# Mutating an antibody Fv against an IS5 family transposase

The site on this IS5 family transposase from Halobacteria posed a problem of mixed chemistry. Its helices exposed arginines beside a tryptophan and a proline, while a neighboring loop was acidic. A binder had to accommodate both charges and the nonpolar surface between them.

Target, possibly a single domain: MASLRRLAWMCRNLAKQHVDDPDVPAAPDGADGYAQWTQIALILFRVELEKSLRETEDYLNEMPGVLAVFDLDEAPHYSSFCRWENEYRMRELRRLLRA

Starting Fv: VH: QVKLVQSGAEVKKPGASVKVSCKASGYTFTSSLLAWVRQAPGQGLEWIGEINPRRGKTNYAQKFQGRATMTADTSTSTVYMELSSLRSEDTAVYYCARVQKGDLSLLVWGQGTTVTVSS VL: DIQMTQSPSSLSASVGDRVTITCQASQDIIKQVNWYQQKPGKAPKLLIYYSDKLQSGVPSRFSGSGSGTDYTFTISSLQPEDIATYYCQQAFDDYDTFGGGTKVEIK

Structure prediction before any mutation:
Amino acid sequence: MASLRRLAWMCRNLAKQHVDDPDVPAAPDGADGYAQWTQIALILFRVELEKSLRETEDYLNEMPGVLAVFDLDEAPHYSSFCRWENEYRMRELRRLLRA
Amino acid sequence: QVKLVQSGAEVKKPGASVKVSCKASGYTFTSSLLAWVRQAPGQGLEWIGEINPRRGKTNYAQKFQGRATMTADTSTSTVYMELSSLRSEDTAVYYCARVQKGDLSLLVWGQGTTVTVSS
Amino acid sequence: DIQMTQSPSSLSASVGDRVTITCQASQDIIKQVNWYQQKPGKAPKLLIYYSDKLQSGVPSRFSGSGSGTDYTFTISSLQPEDIATYYCQQAFDDYDTFGGGTKVEIK
């Protein structure tokens, strides 16, 4: 995919279709908590980019407009990605990218 | 009251540069991207680019890459857009607009700045 | 770049008529379309976002629809104050693109 904003939108749409509560604010408790759709969207974004956890955090912060698609002011710390990717069934999430 | 107030009209000669300002008030300046859109007389809207005032990062349409430069001054809550190597086809009204999170729509617009490029 | 082909470029209609304006994107933009109204000498005004969401304070005679590549903006009953030029905008790509505009006039 040539466009990061296009990828961000696709990941957001796929994540919102996947969860029970797609209308929950992206970060209802600010940087301390993230909605399930936001976590999944960001995981899908990293997986498709094929970047490390730290690289993905840096990439999100450097590209104007991409965070806005995820309804965020700043990227989650890379340790959040690590925690989320251990909690989700990654094979199932990767299938969303093929549908 | 979210408000964007732009600098006044400019008359320039071909080859010169112009720098238009956009002062934001009524919201946290660093919380939103600002976009620049221009409109030549009798023509449609043309997106120039956007700036993240928090990080100073910019994204320009390919047509303006190398000619447009956007900067932000957080101490004055002001964004600047500079366009260099002006030509007559750069004659337009230049707008700044606040980018909405989530849908990236342009809800709040500045009043516009007329830039005229003539010999 | 994603091209937005807006049709028609102009139209004339009577007060009370249903007006339909279309934008076709050069590829699927997943409803990332916004619609603006612009009156002479004024900045554009957001009417519709995310293809079909009505901006707060905008009269309900304005609506939007569409998905994929084909998007439609409708004025259900044209009023004299709706004389303006209307633009679609895709917000899907890294670089935003506006349609060419549709000038709406009263007969």

Every structure and binding effect described here was computed, not measured. Binder residues carry HC (heavy chain) or LC (light chain) and are numbered sequentially along each chain; residues without a prefix belong to the target. Each mutant was built on and compared with the baseline, the best design up to that point.

## HC Asn52Met and LC Gln32Leu

HC Asn52Met with LC Gln32Leu was a better predicted binder and became the baseline. In CDR-H2, a glancing contact shifted from Pro64 to Asn61. In CDR-L1, leucine lay against Trp9 as glutamine had, perhaps suiting the indole ring better, although neither mutation was tested alone.

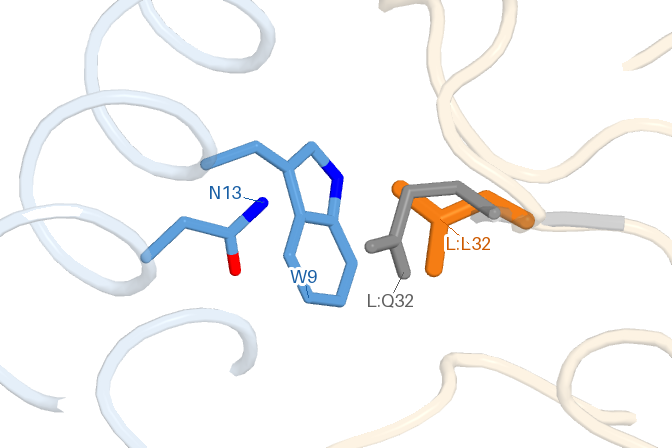
LC Gln32Leu near Trp9 and Asn13, with the old side chain gray, the new one orange and target residues blue. Throughout, dashed lines are the polar contacts of just the one model drawn; the description keeps to bonds found in a majority of the models.

## HC Leu33Val/Met52Tyr

HC Leu33Val/Met52Tyr left predicted binding about the same, so the baseline stood. The shorter valine kept Pro64 but lost Gly65, while tyrosine met Pro64 and hydrogen-bonded to the Asp73 backbone. Gains and losses may have cancelled.

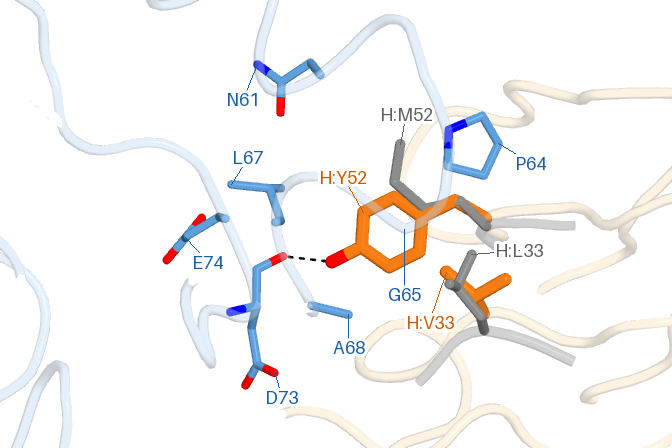
HC Leu33Val/Met52Tyr amid Asn61, Pro64, Gly65 and Asp73.

## HC Leu107Glu

HC Leu107Glu was roughly equivalent by the score and was not kept. Neither side chain at this CDR-H3 position made lasting contact with the target.

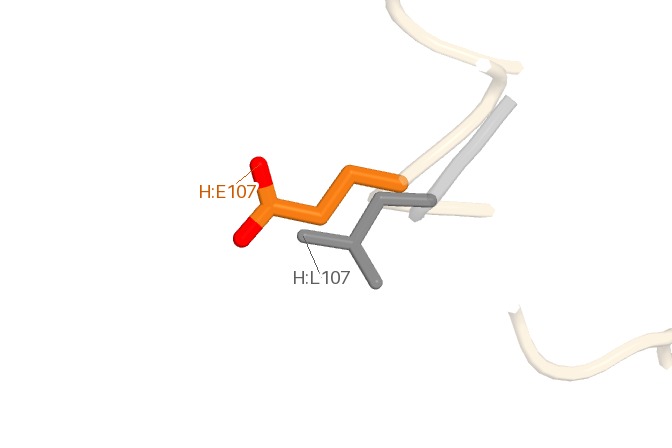
HC Leu107Glu, with no target residue close enough to draw.

## HC Leu33Gln/Gly102Val

HC Leu33Gln/Gly102Val was far less likely to bind, by the model, and gave no reliable complex. The leucine had covered Pro64 and Gly65, and the CDR-H3 glycine had made backbone hydrogen bonds to Arg12 and Ala68. Valine may have crowded that close approach, or glutamine may have been too polar.

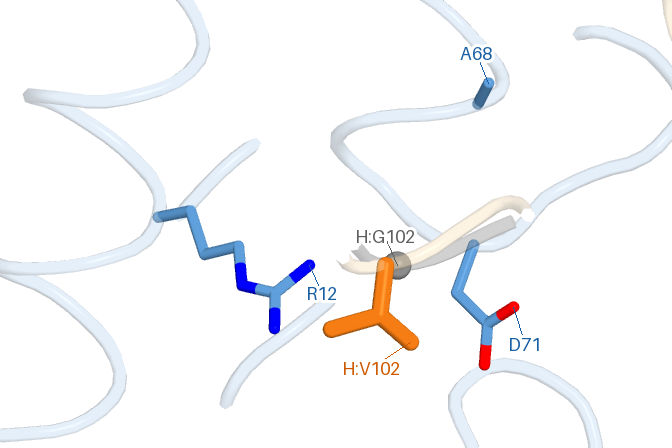
HC Gly102Val laid onto the baseline pose, near Arg12, Ala68 and Asp71.

## LC Ala91Val

LC Ala91Val improved the modelled interface and was carried forward. The baseline's alanine only grazed Arg5 and Trp9, whereas valine formed a backbone hydrogen bond to Trp9. Alanine had made that bond in the starting design, so the branched side chain probably just steadied CDR-L3.

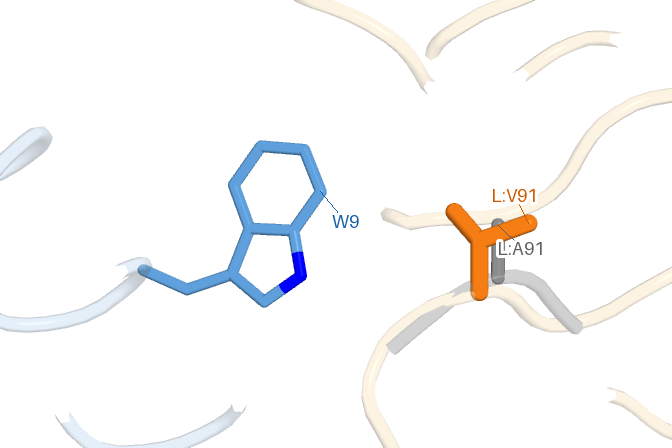
LC Ala91Val beside Trp9.

## HC Lys57Gly/Asp103Gln

HC Lys57Gly/Asp103Gln was predicted to boost binding and became the baseline. Glycine gave up the lysine's salt bridge to Glu62, and glutamine brushed Trp9 just as aspartate had. Elsewhere, HC Arg54 traded its Glu74 salt bridge for packing against Asp73, and LC Asp93 gained a hydrogen bond to Ser3. These contacts did not clearly explain the gain.

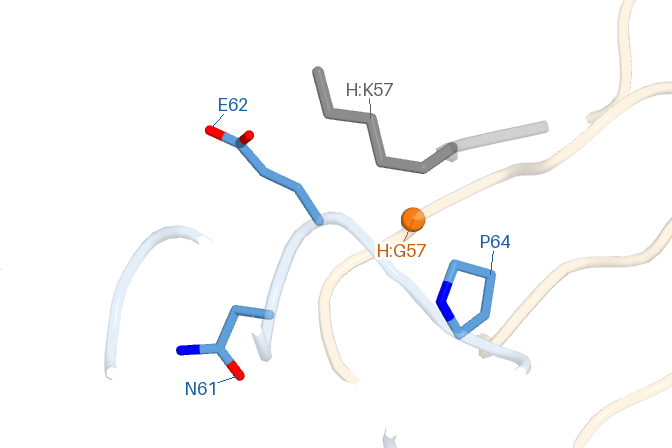
HC Lys57Gly near Asn61, Glu62 and Pro64.

## HC Gln100Arg and LC Leu32Gln

HC Gln100Arg with LC Leu32Gln was greatly inferior by the score and was dropped. HC position 100 had no stable target contact either way, and the restored LC glutamine still lay on Trp9. HC Lys101 lost Leu72, although HC Arg54 regained Glu74 and LC Ile30 reached Trp9. A preference for leucine would fit the first mutant, but the arginine could also have been responsible.

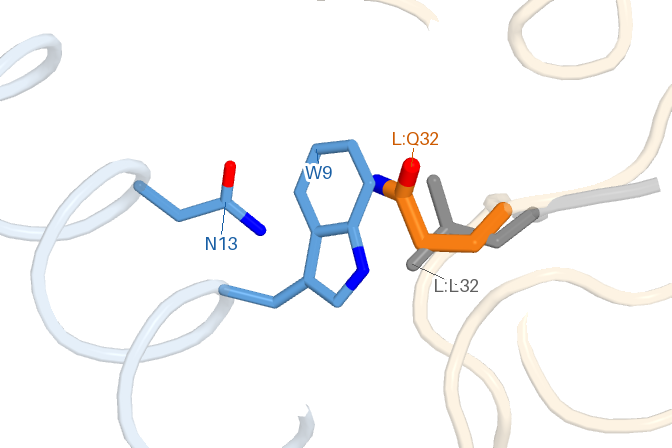
LC Leu32Gln beside Trp9 and Asn13.

## HC Met52Phe/Gly102Trp

With HC Met52Phe/Gly102Trp, the modelled interface deteriorated sharply, leaving no dependable pose. The methionine had by now settled against Pro64 and Asp73, and the glycine bonded to Ala68, backbone to backbone. Since tyrosine had been tolerated earlier at HC position 52, bulk replacing glycine was the likelier cause.

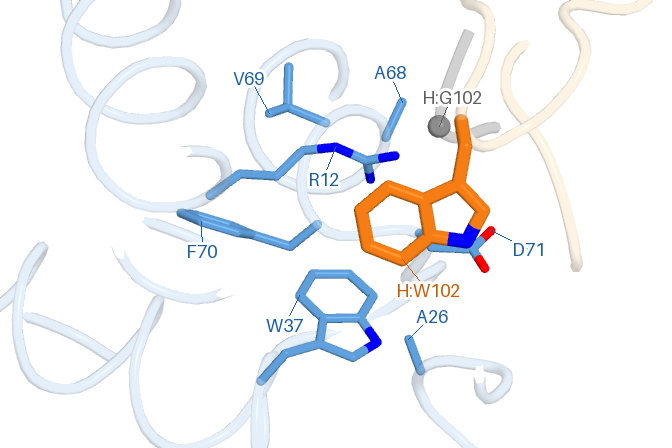
HC Gly102Trp laid onto the baseline pose, near Arg12, Trp37, Ala68 and Val69.

## HC Lys101Phe and LC Ile30His

HC Lys101Phe with LC Ile30His was a much poorer predicted binder and could not be placed with confidence. The lysine had lain along Ala68, Asp71 and Leu72, where a flexible cation plausibly suited the acidic loop better than a rigid ring. The isoleucine had only skimmed Trp9, Met10 and Asn13, but its replacement could not be excused.

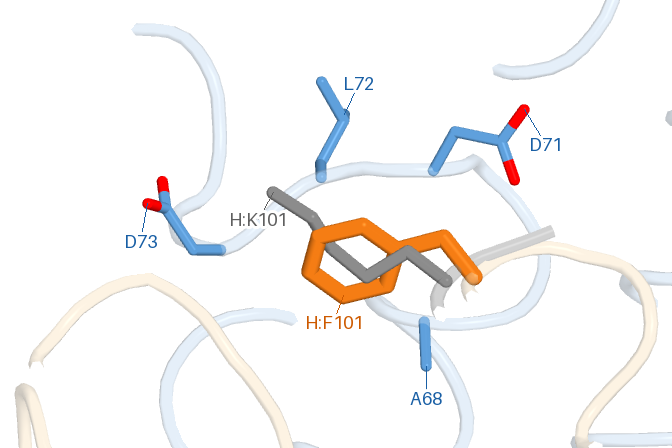
HC Lys101Phe near Ala68, Asp71, Leu72 and Asp73.

## HC Ser31Pro/Met52Glu and LC Leu32Phe

HC Ser31Pro/Met52Glu with LC Leu32Phe was predicted to diminish binding severely, and no credible complex emerged. Both HC residues had bordered Asp73, which glutamate might repel. Proline could also have distorted CDR-H1, or phenylalanine crowded Trp9.

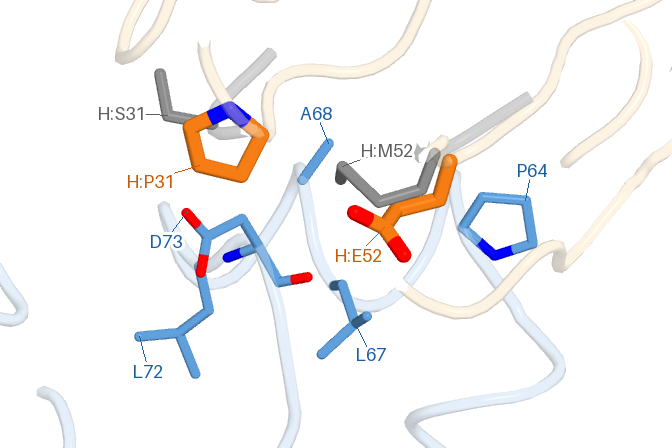
HC Ser31Pro/Met52Glu laid onto the baseline pose, near Pro64, Leu67 and Asp73.

## HC Met52Gln

HC Met52Gln was less likely to bind, by the model, and was discarded. Glutamine kept Pro64 but lost Asp73. HC Arg54 also stopped packing against Asp73, and the LC lost contacts with Ser3 and Arg6. Because the two side chains are similar in length, this single mutation suggested that methionine's nonpolar character mattered.

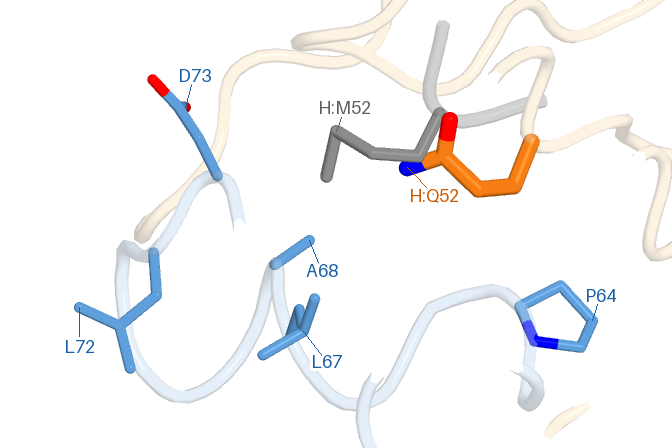
HC Met52Gln amid Pro64, Leu67 and Asp73.

## HC Asn59Tyr and LC Ile30His/Asp94Val

HC Asn59Tyr with LC Ile30His/Asp94Val was far inferior by the score, with no trustworthy pose. Valine removed a carboxylate from a residue that had hydrogen-bonded to Ser3 and Arg5, a plausible cost. However, tyrosine added bulk beside Pro64, and the histidine had already appeared in another large predicted loss.

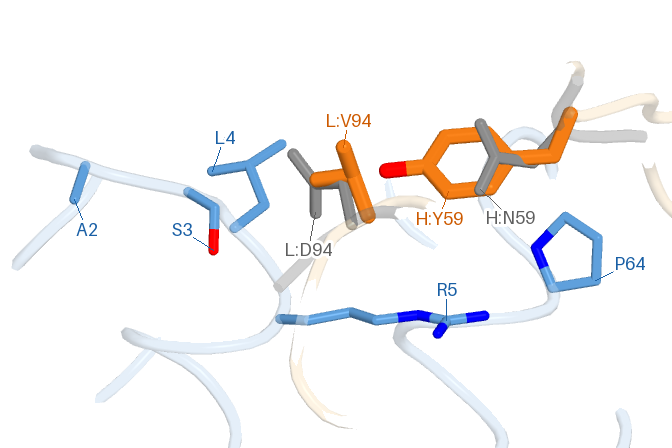
LC Asp94Val and HC Asn59Tyr near Ser3, Leu4, Arg5 and Pro64.

## HC Thr30Ile/Asn59Thr

HC Thr30Ile/Asn59Thr made little difference to the modelled interface and was set aside. A faint contact with Asp73 vanished and packing against Pro64 loosened, suggesting that neither was essential.

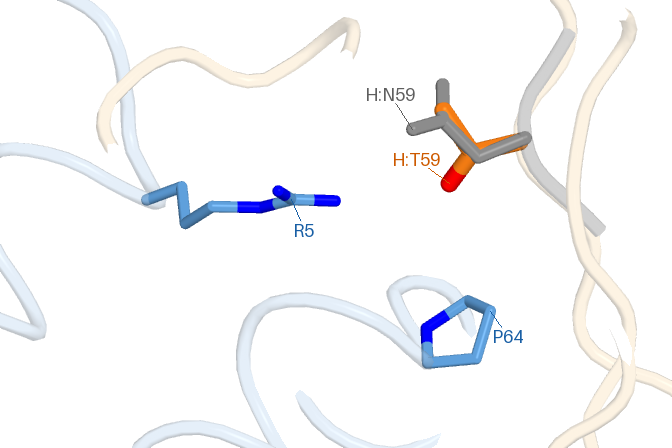
HC Asn59Thr near Arg5 and Pro64.

## HC Met52Ile/Arg55Ser

HC Met52Ile/Arg55Ser diminished predicted binding drastically and left the pose uncertain. The arginine had rested on Asn61 and paired with Glu74, a salt bridge that serine cannot form. Branched isoleucine may also have fitted poorly between Pro64 and Asp73.

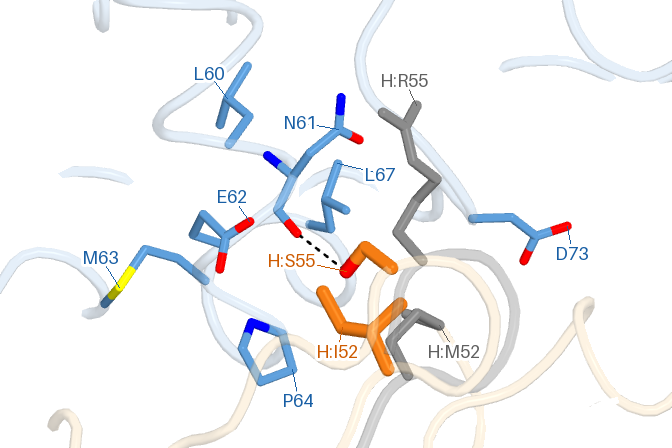
HC Met52Ile/Arg55Ser near Asn61, Glu62, Pro64 and Asp73.

## HC Pro53Val/Arg54Lys and LC Lys53Thr

HC Pro53Val/Arg54Lys with LC Lys53Thr was superior by the score and was kept. The new lysine formed salt bridges with both Asp73 and Glu74, where arginine had paired only with Asp73. Neither position 53 made lasting target contact, but LC Tyr50 gained a hydrogen bond to Arg12, and HC Glu50 replaced HC Leu33 against Pro64. The double bridge may have helped, though no mutant isolated it.

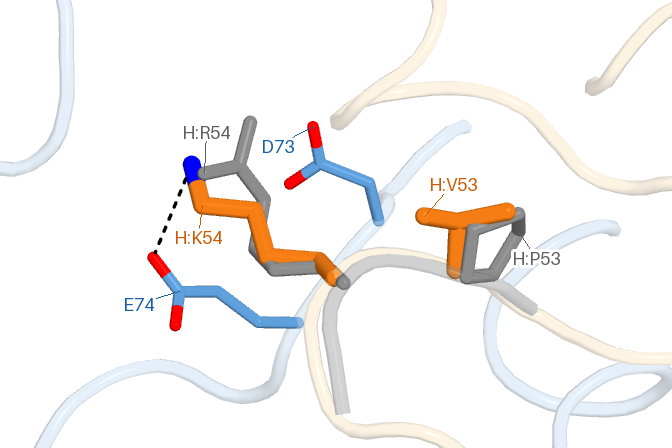
HC Pro53Val/Arg54Lys beside Asp73 and Glu74.

## The final design and what the predictions favored

That last mutant was the best overall, a far better predicted binder than the start, with a confidently modelled interface. It carried HC Asn52Met/Pro53Val/Arg54Lys/Lys57Gly/Asp103Gln and LC Gln32Leu/Lys53Thr/Ala91Val.

Final Fv: VH: QVKLVQSGAEVKKPGASVKVSCKASGYTFTSSLLAWVRQAPGQGLEWIGEIMVKRGGTNYAQKFQGRATMTADTSTSTVYMELSSLRSEDTAVYYCARVQKGQLSLLVWGQGTTVTVSS VL: DIQMTQSPSSLSASVGDRVTITCQASQDIIKLVNWYQQKPGKAPKLLIYYSDTLQSGVPSRFSGSGSGTDYTFTISSLQPEDIATYYCQQVFDDYDTFGGGTKVEIK

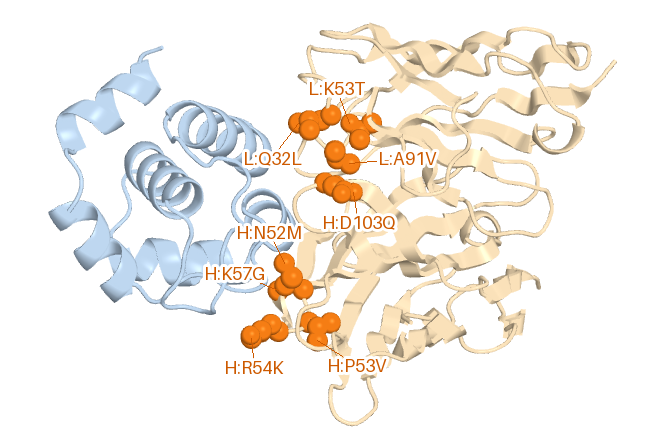
The final complex, with the target pale blue, the binder pale orange and side chains differing from the start as orange spheres.

The predictions favored charges matched to each side of the site. HC Lys54, HC Arg55 and HC Lys101 lined the acidic loop from Asp71 to Glu74. Opposite them, HC Glu50 and LC Asp96 paired with Arg5, LC Asp93 paired with Arg6, and LC Asp94 hydrogen-bonded to Ser3.

Between the charges, the predictions favored nonpolar packing, with HC Met52 against Pro64 and Leu67, and LC Leu32, LC Phe92 and HC Leu104 around Trp9. LC Val91 and HC Gly102 supplied backbone hydrogen bonds. Several of these residues were never varied, so their roles rested on modelled contacts alone.

The clearest substitution to avoid was glutamine at HC position 52. Combined mutants also argued, less directly, against any side chain at HC Gly102, histidine at LC position 30, and removing the charge from HC Arg55, HC Lys101 or LC Asp94.